Researcher: The surface in question, on a Streptomyces STAS domain-containing protein, combines loops bearing acidic and hydrophobic side chains with neighbouring helices. How does the minibinder cover it?

Target: MENPTNAGTDQVLETNEPRFCVVPRTDRGISILRLSGDLDLTTVPLLMEAVNAAVHAEGRQRIVFDCTGLAFCDSSGLNFFLQLHKDADRTDGFVLAHVGTSFQGLLDLTGADQALTVTPDVDAALARLGPETI

Starting binder: SLKRIRALFERVKKVAEDSGSPKAWKELQQNIEIVEKLFEKIEKEEDEEEVKELAEFLERFIISLFKKILAEAQ

Predicted complex (target, then binder):
């Protein structure tokens, strides 16, 4: 009976700065996933898990990926977003907010900016996903 | 420096080629064009801060590729 729920252990590990972290919240019925750290082959599963948690039984959820803390994204991370875009049944649309210069450069060089929607900040992303954006 | 990052990429290519692993080779092939385009972008960039940022990104990109290739070659 020791598989705890959870703990949020109060212990500090030597590496209390994880390589990648997703902090979820909801605003106006839209899931906002704040990304921090490095998105690569070893950390993509954490992002996938967070997206799955945000998507409910109806399979329709609008998502903002807040990239303010996203320090690095390689081809594995980019492919995650492209596959999510291709899988039209998984979300009700998503937007990348506050993309840094290097990740924007990767999007431009690969042509992914033609498929993925980028906004300068979370408020703009919420406006883009909301109904009746004027 | 850019020469050091280029030498790292040449080593990554050699490891993938010498591994005999089709999966490692495929991983390299899927990324060669991106890496070369990033080198070209850096070589043409005149803003020193942008050069530094792109070079740091490229090095991390190549290191991430190298880790994948090493895992696939082993």
């Amino acid at each position: 009976m020791e598989n705890p729920t959870n703990a949020g252990t109060d212990q500090v590990l030597e590496t209390n700065e994880p390589r990648f972290c997703v902090v979820p919240r909801t605003d106006r019925g839209i899931s906002i996933l704040r990304l921090s750290g490095d998105l690569d082959l070893t950390t993509v599963p954490l992002l996938m898990e967070a997206v799955n948690a945000a998507v409910h039984a109806e399979g329709r959820q609008r998502i903002v990926f807040d990239c303010t803390g996203l320090a690095f994204c390689d081809s594995s991370g980019l492919n995650f977003f492209l596959q999510l875009h291709k899988d039209a049944d998984r979300t009700d649309g998503f937007v990348l907010a506050h993309v840094g210069t290097s990740f924007q450069g990767l999007l431009d060089l690969t042509g992914a900016d033609q498929a993925l929607t980028v906004t300068p900040d979370v408020d703009a992303a919420l406006a883009r996903l909301g109904p009746e954006t004027i | 420096s850019l020469k050091r990052i280029r030498a790292l990429f040449e080593r990554v290519k050699k490891v993938a080629e010498d591994s005999g692993s089709p999966k490692a080779w495929k991983e390299l092939q899927q990324n060669i064009e991106i890496v070369e385009k990033l080198f070209e972008k850096i070589e043409k960039e005149e803003d020193e801060e942008e050069v530094k940022e792109l070079a740091e990104f490229l090095e991390r990109f190549i290191i991430s590729l190298f880790k994948k290739i090493l895992a696939e070659a082993q």

Modeller: Binder helix 3 lies across target F72 and D74, while helix 2 meets target S75, L109 and T110. Every structure here is modelled, and every binding outcome is computed from it rather than measured. Each trial alters the best design so far, the reference.

Researcher: Is E53Q/F57H/R60E an upgrade?

Modeller: No, a large predicted downgrade. Binder F57 rests against target F72, S102 and L106, and R60 forms a salt bridge with target D38, which glutamate might repel. The variant has no reliable placement, so its contacts are unknown.

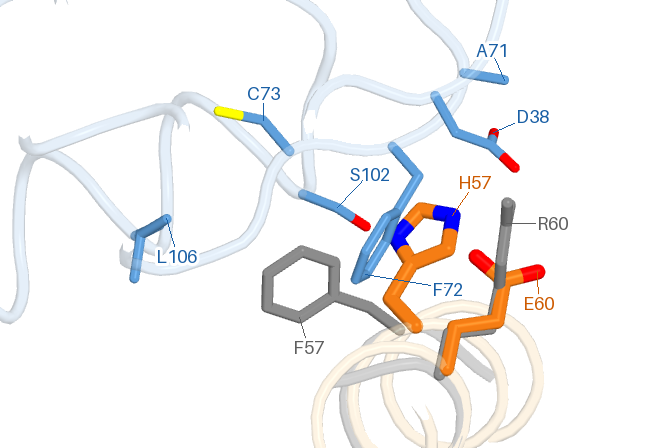
F57H/R60E overlaid on the reference pose near target D38, F72 and L106, with old side chains gray, new ones orange and target residues blue. Here and below, any dashes link polar atoms that lie close in one sampled model; some don't hold up in repeat predictions, and the text doesn't count them.

Researcher: What would you expect E33G/E50R/L58A to do to binding?

Modeller: Probably weaken it, and the pose is uncertain. Of these residues, only E50 reaches the target, grazing T101. Glycine and the smaller alanine may destabilize the binder's helices.

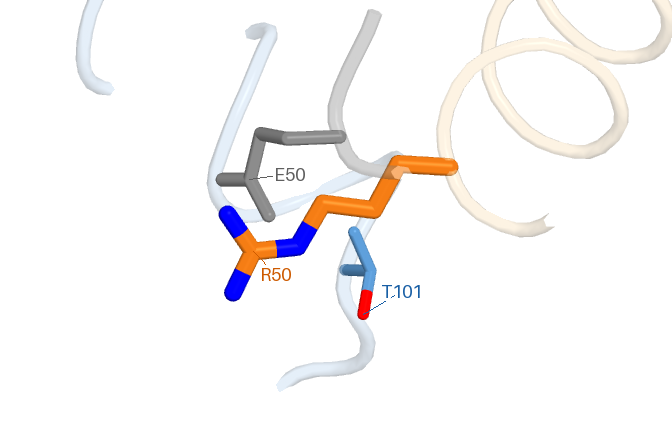
E50R near target T101.

Researcher: With only K37I/K41L changed, how would affinity compare?

Modeller: Much lower predicted affinity than the reference. Both lysines only brush target L109, and the variant cannot be placed with confidence, so contacts leave this drop unexplained.

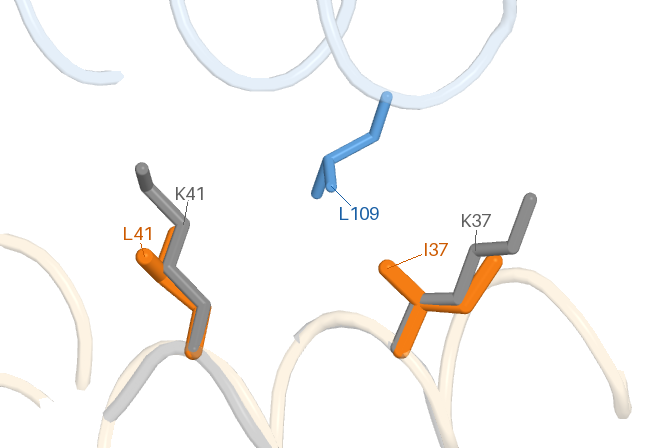
K37I/K41L overlaid on the reference pose beside target L109.

Researcher: What would you expect from K41M/E53P/K68Q?

Modeller: Expect weaker binding, with no dependable pose. Binder K68 pairs with target D74 and hydrogen-bonds to S75 and S76. Glutamine lacks its charge, and proline may also distort helix 3.

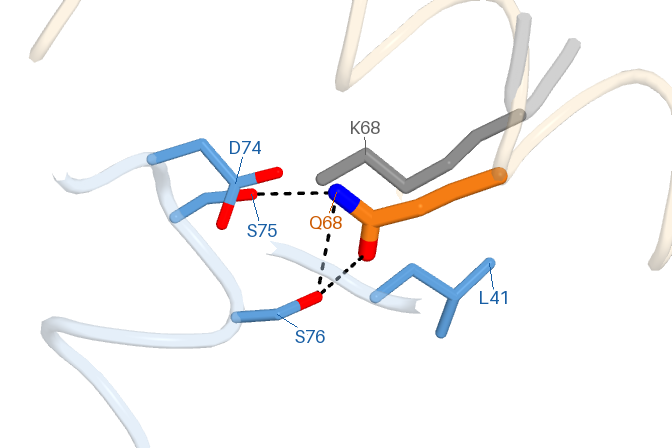
K68Q near target L41, D74, S75 and S76.

Researcher: Is K41R/R60K/S64F an upgrade?

Modeller: No, a steep predicted downgrade. The binder's small S64 sits against target F72 and hydrogen-bonds to D74. Phenylalanine has no hydroxyl and may crowd that spot, though the new pose is unresolved.

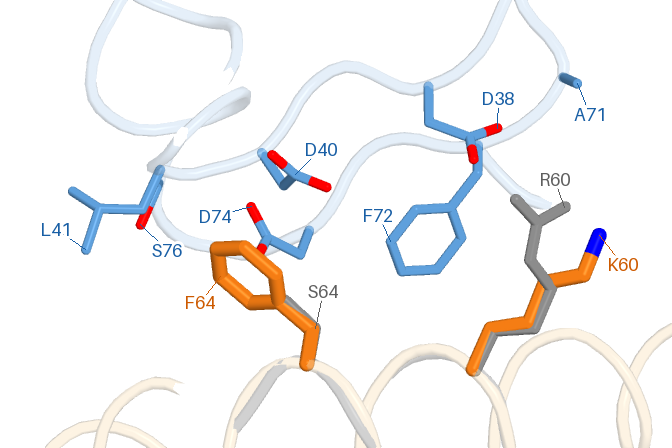
S64F/R60K overlaid on the reference pose near target D38, F72 and D74.

Researcher: What might V35I/L54E do to binding strength?

Modeller: The prediction is that it strengthens it, making this the reference. Neither position holds a target contact before or after, so any benefit is presumably indirect.

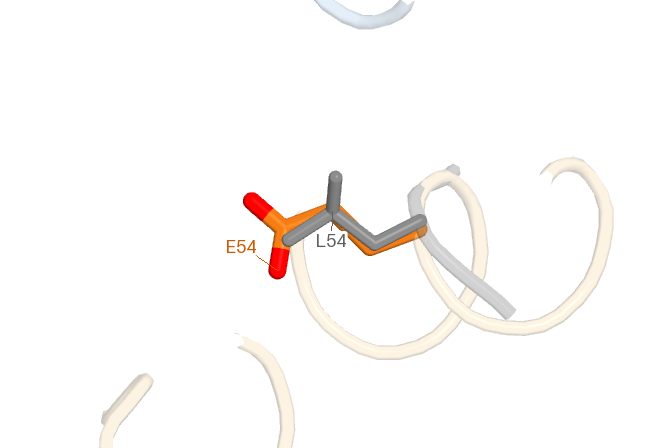
L54E, with no target residue close enough to draw.

Researcher: Imagine the reference with R60Y/S64I/K68Q. How does its affinity compare?

Modeller: Far lower, as modelled, and its placement is unclear. The substitutions remove the charges that pair with target D38 and D74, plus the hydroxyl bonded to D74, probably leaving those aspartates poorly partnered.

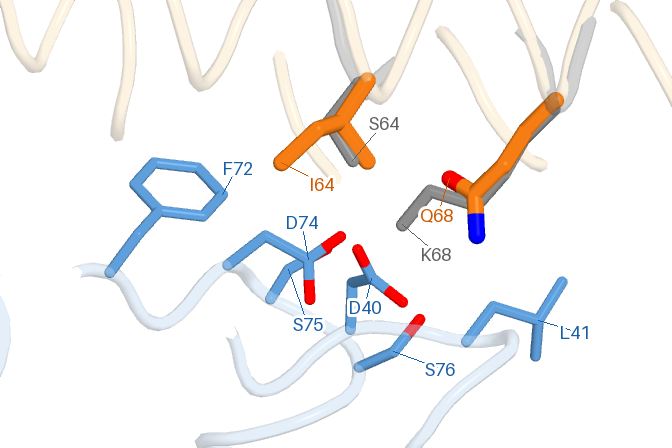
K68Q/S64I overlaid on the reference pose near target F72, D74 and S76.

Researcher: What should happen if K23G/I62V is applied?

Modeller: Expect stronger binding, so both substitutions carry forward. The side chains shrink, but neither old nor new ones engage the target, and contacts offer no explanation.

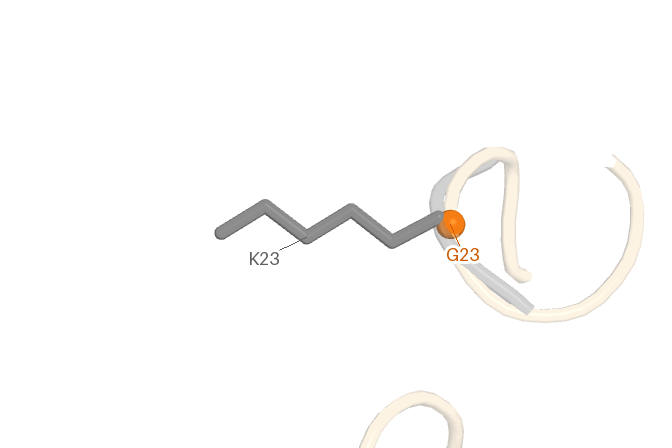
K23G, with no target residue in drawing range.

Researcher: Is E17L/E50K an upgrade?

Modeller: Yes, a predicted upgrade, and the new reference. Binder position 17 stays off the interface, while 50 loses its faint touch on target T101. Shedding negative charge might suit the acidic loops, but that is conjecture.

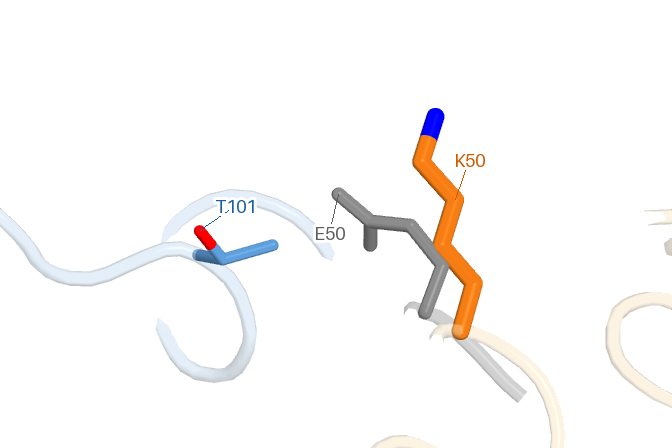
E50K near target T101.

Researcher: What would F57H/S64Y/K68W do to binding, if anything?

Modeller: It is expected to weaken it greatly, with no trustworthy pose. Binder F57's hydrophobic ring gives way to a more polar one, and bulky aromatics replace both polar partners of target D74, perhaps obstructing the fit.

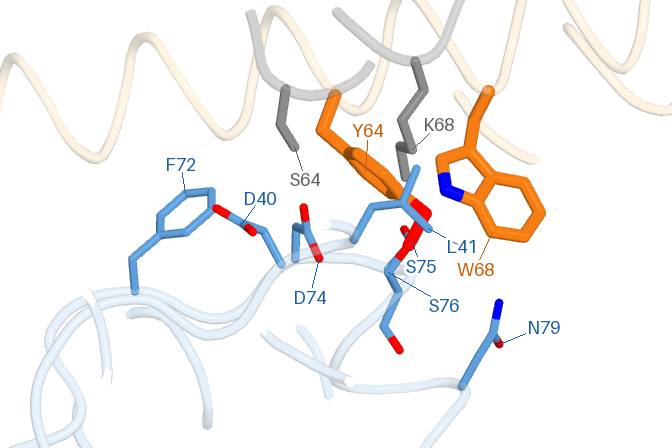
S64Y/K68W near target L41, F72 and D74.

Researcher: How would a version differing only by R60H/K68V compare?

Modeller: Much lower computed affinity. Binder H60 still meets target F72, but offers D38 a hydrogen bond in place of a salt bridge. Binder V68 keeps target L41 while losing D74, S75 and S76. Nonpolar contact apparently cannot replace those charged and polar links.

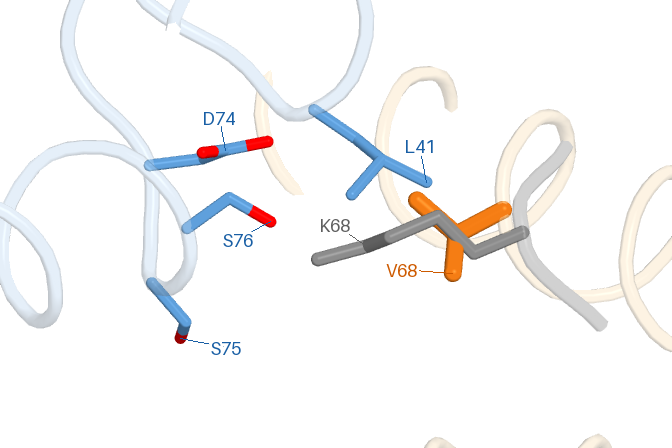
K68V near target L41, D74, S75 and S76.

Researcher: What would you expect from K26A/A71I/E72A?

Modeller: Expect stronger binding, and this becomes the reference. Binder I71 just reaches target L41, which alanine does not, while 26 and 72 remain out of contact. That hydrophobic touch may help, though its effect is not isolated.

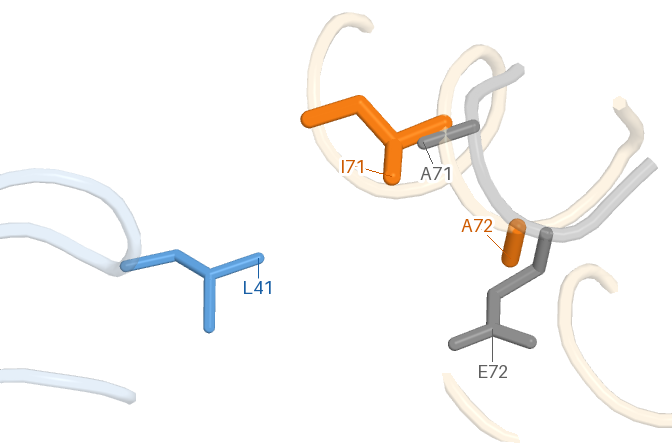
A71I/E72A near target L41.

Researcher: Is N31T/K37L an upgrade?

Modeller: No, a major downgrade in the predictions. Binder position 31 still hydrogen-bonds to target S75. Binder K37 by now leans on target L109, and leucine does too, so these contacts do not account for the loss.

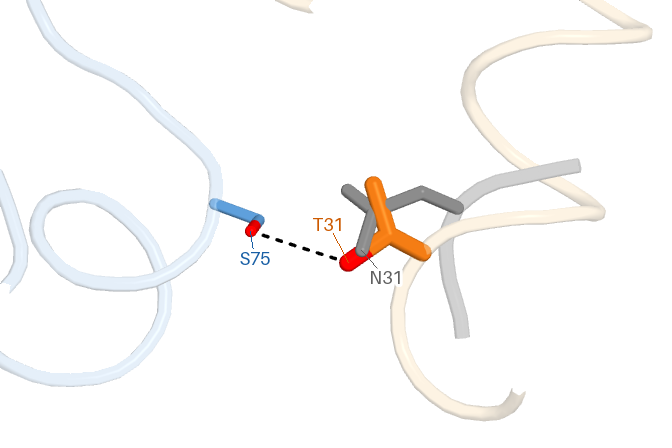
N31T beside target S75.

Researcher: What would E27F/N31D/F39I do to binding?

Modeller: Probably strengthen it, by the prediction, so all three are kept. Binder F27 gains a hydrophobic contact with target L41, D31 preserves the hydrogen bond to target S75, and position 39 stays off the interface. Binder F61 loses its contact with target S75. The new ring plausibly helps, but the substitutions come together.

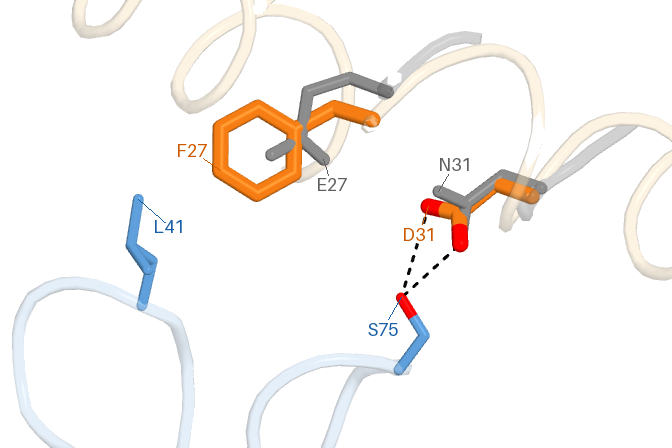
N31D/E27F near target S75 and L41.

Researcher: How would affinity compare with L38F/R60Q/S64E in place?

Modeller: Lower than the reference, as computed. Binder F38 adds target L106 to its L109 contact, but Q60 trades the salt bridge with target D38 for a hydrogen bond. Binder E64 brings negative charge near target D40 and D74, and binder F27 leaves target L41. Poorer charge matching may outweigh the added packing.

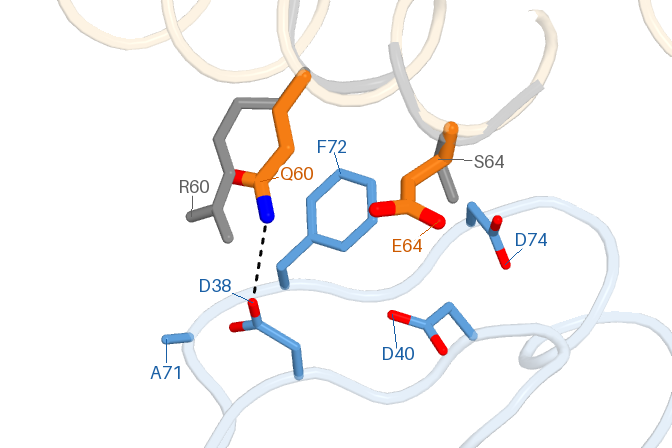
S64E/R60Q near target D38, D40, F72 and D74.

Researcher: What would you expect if F61L/S64K/I71M were applied?

Modeller: Expect much weaker binding. Binder K64 gains a salt bridge to target D40 but lacks serine's bond to D74. Binder L61 exchanges target L106 for F72, and M71 settles against target T42. The lost contacts seem to matter more than these gains, even with new ones along helix 2.

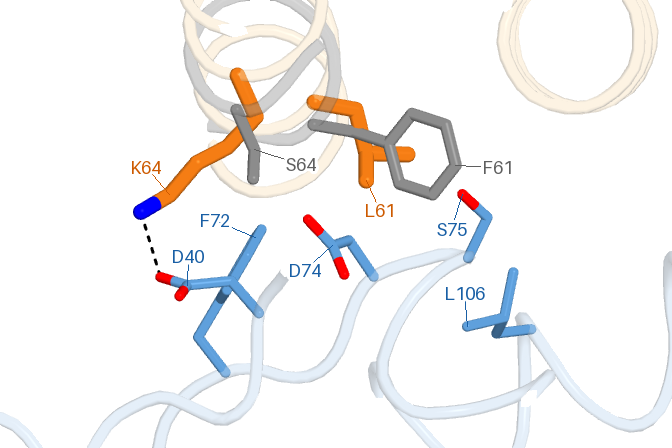
S64K/F61L near target D40, F72, D74 and L106.

Researcher: Is K37L/F61M an upgrade?

Modeller: No, a predicted downgrade. Binder L37 retains target L109, while M61, like leucine, keeps target D74 but swaps L106 for F72. Binder Q30 and I34 pick up target N79 and L106, respectively. The aromatic ring may fit better, although K37L could share the blame.

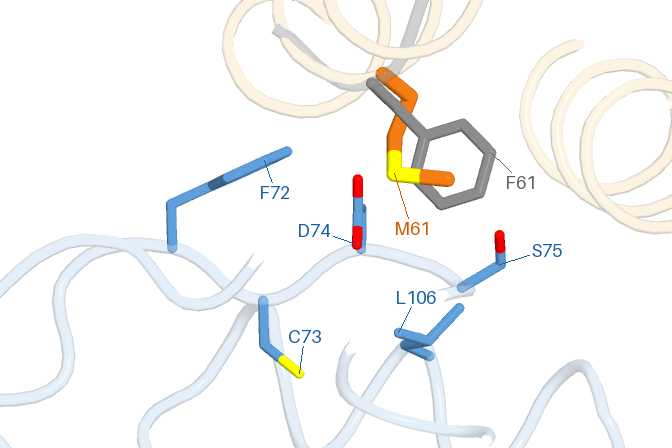
F61M near target F72, D74 and L106.

Researcher: Which design comes out best?

Modeller: The one combining V35I/L54E, K23G/I62V, E17L/E50K, K26A/A71I/E72A and E27F/N31D/F39I. Its interface is confidently modelled, and its predicted binding is far better than the starting binder's.

Final binder: SLKRIRALFERVKKVALDSGSPGAWAFLQQDIEIIEKLIEKIEKEEDEEKVKEEAEFLERFVISLFKKILIAAQ

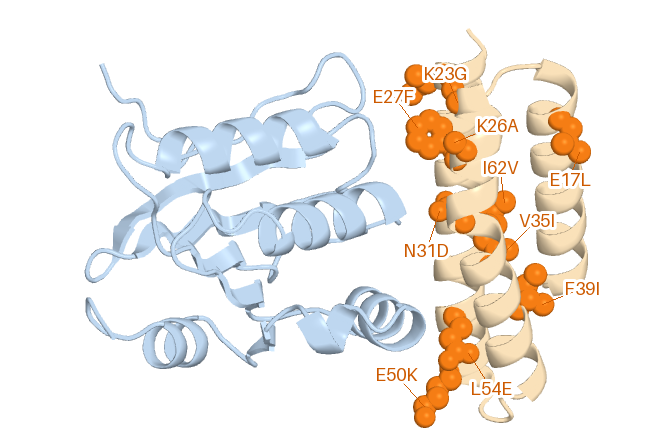
The whole final complex, with the target pale blue, the binder pale orange and side chains that differ from the start as orange spheres.

Researcher: What does this target want from a binder?

Modeller: On binder helix 3, the predictions favor positive R60 and K68 facing target D38 and D74, with a small hydrogen-bonding S64 between them. They also favor aromatic F57 against target F72 and L106, and F61 against target D74 and L106. On helix 2, they favor a hydrogen-bonding aspartate or asparagine at 31 for target S75, and hydrophobic F27, I34 and L38 for target L41, T110 and L109, respectively.

They disfavor bulk or charge at binder position 64, losing the positive charge at 60 or 68, and hydrophobic replacements for K37 and K41. Since every trial combines substitutions, these preferences are inferences. The predicted gains all leave helix 3's main contact residues in place and change the rim of the interface or positions outside it.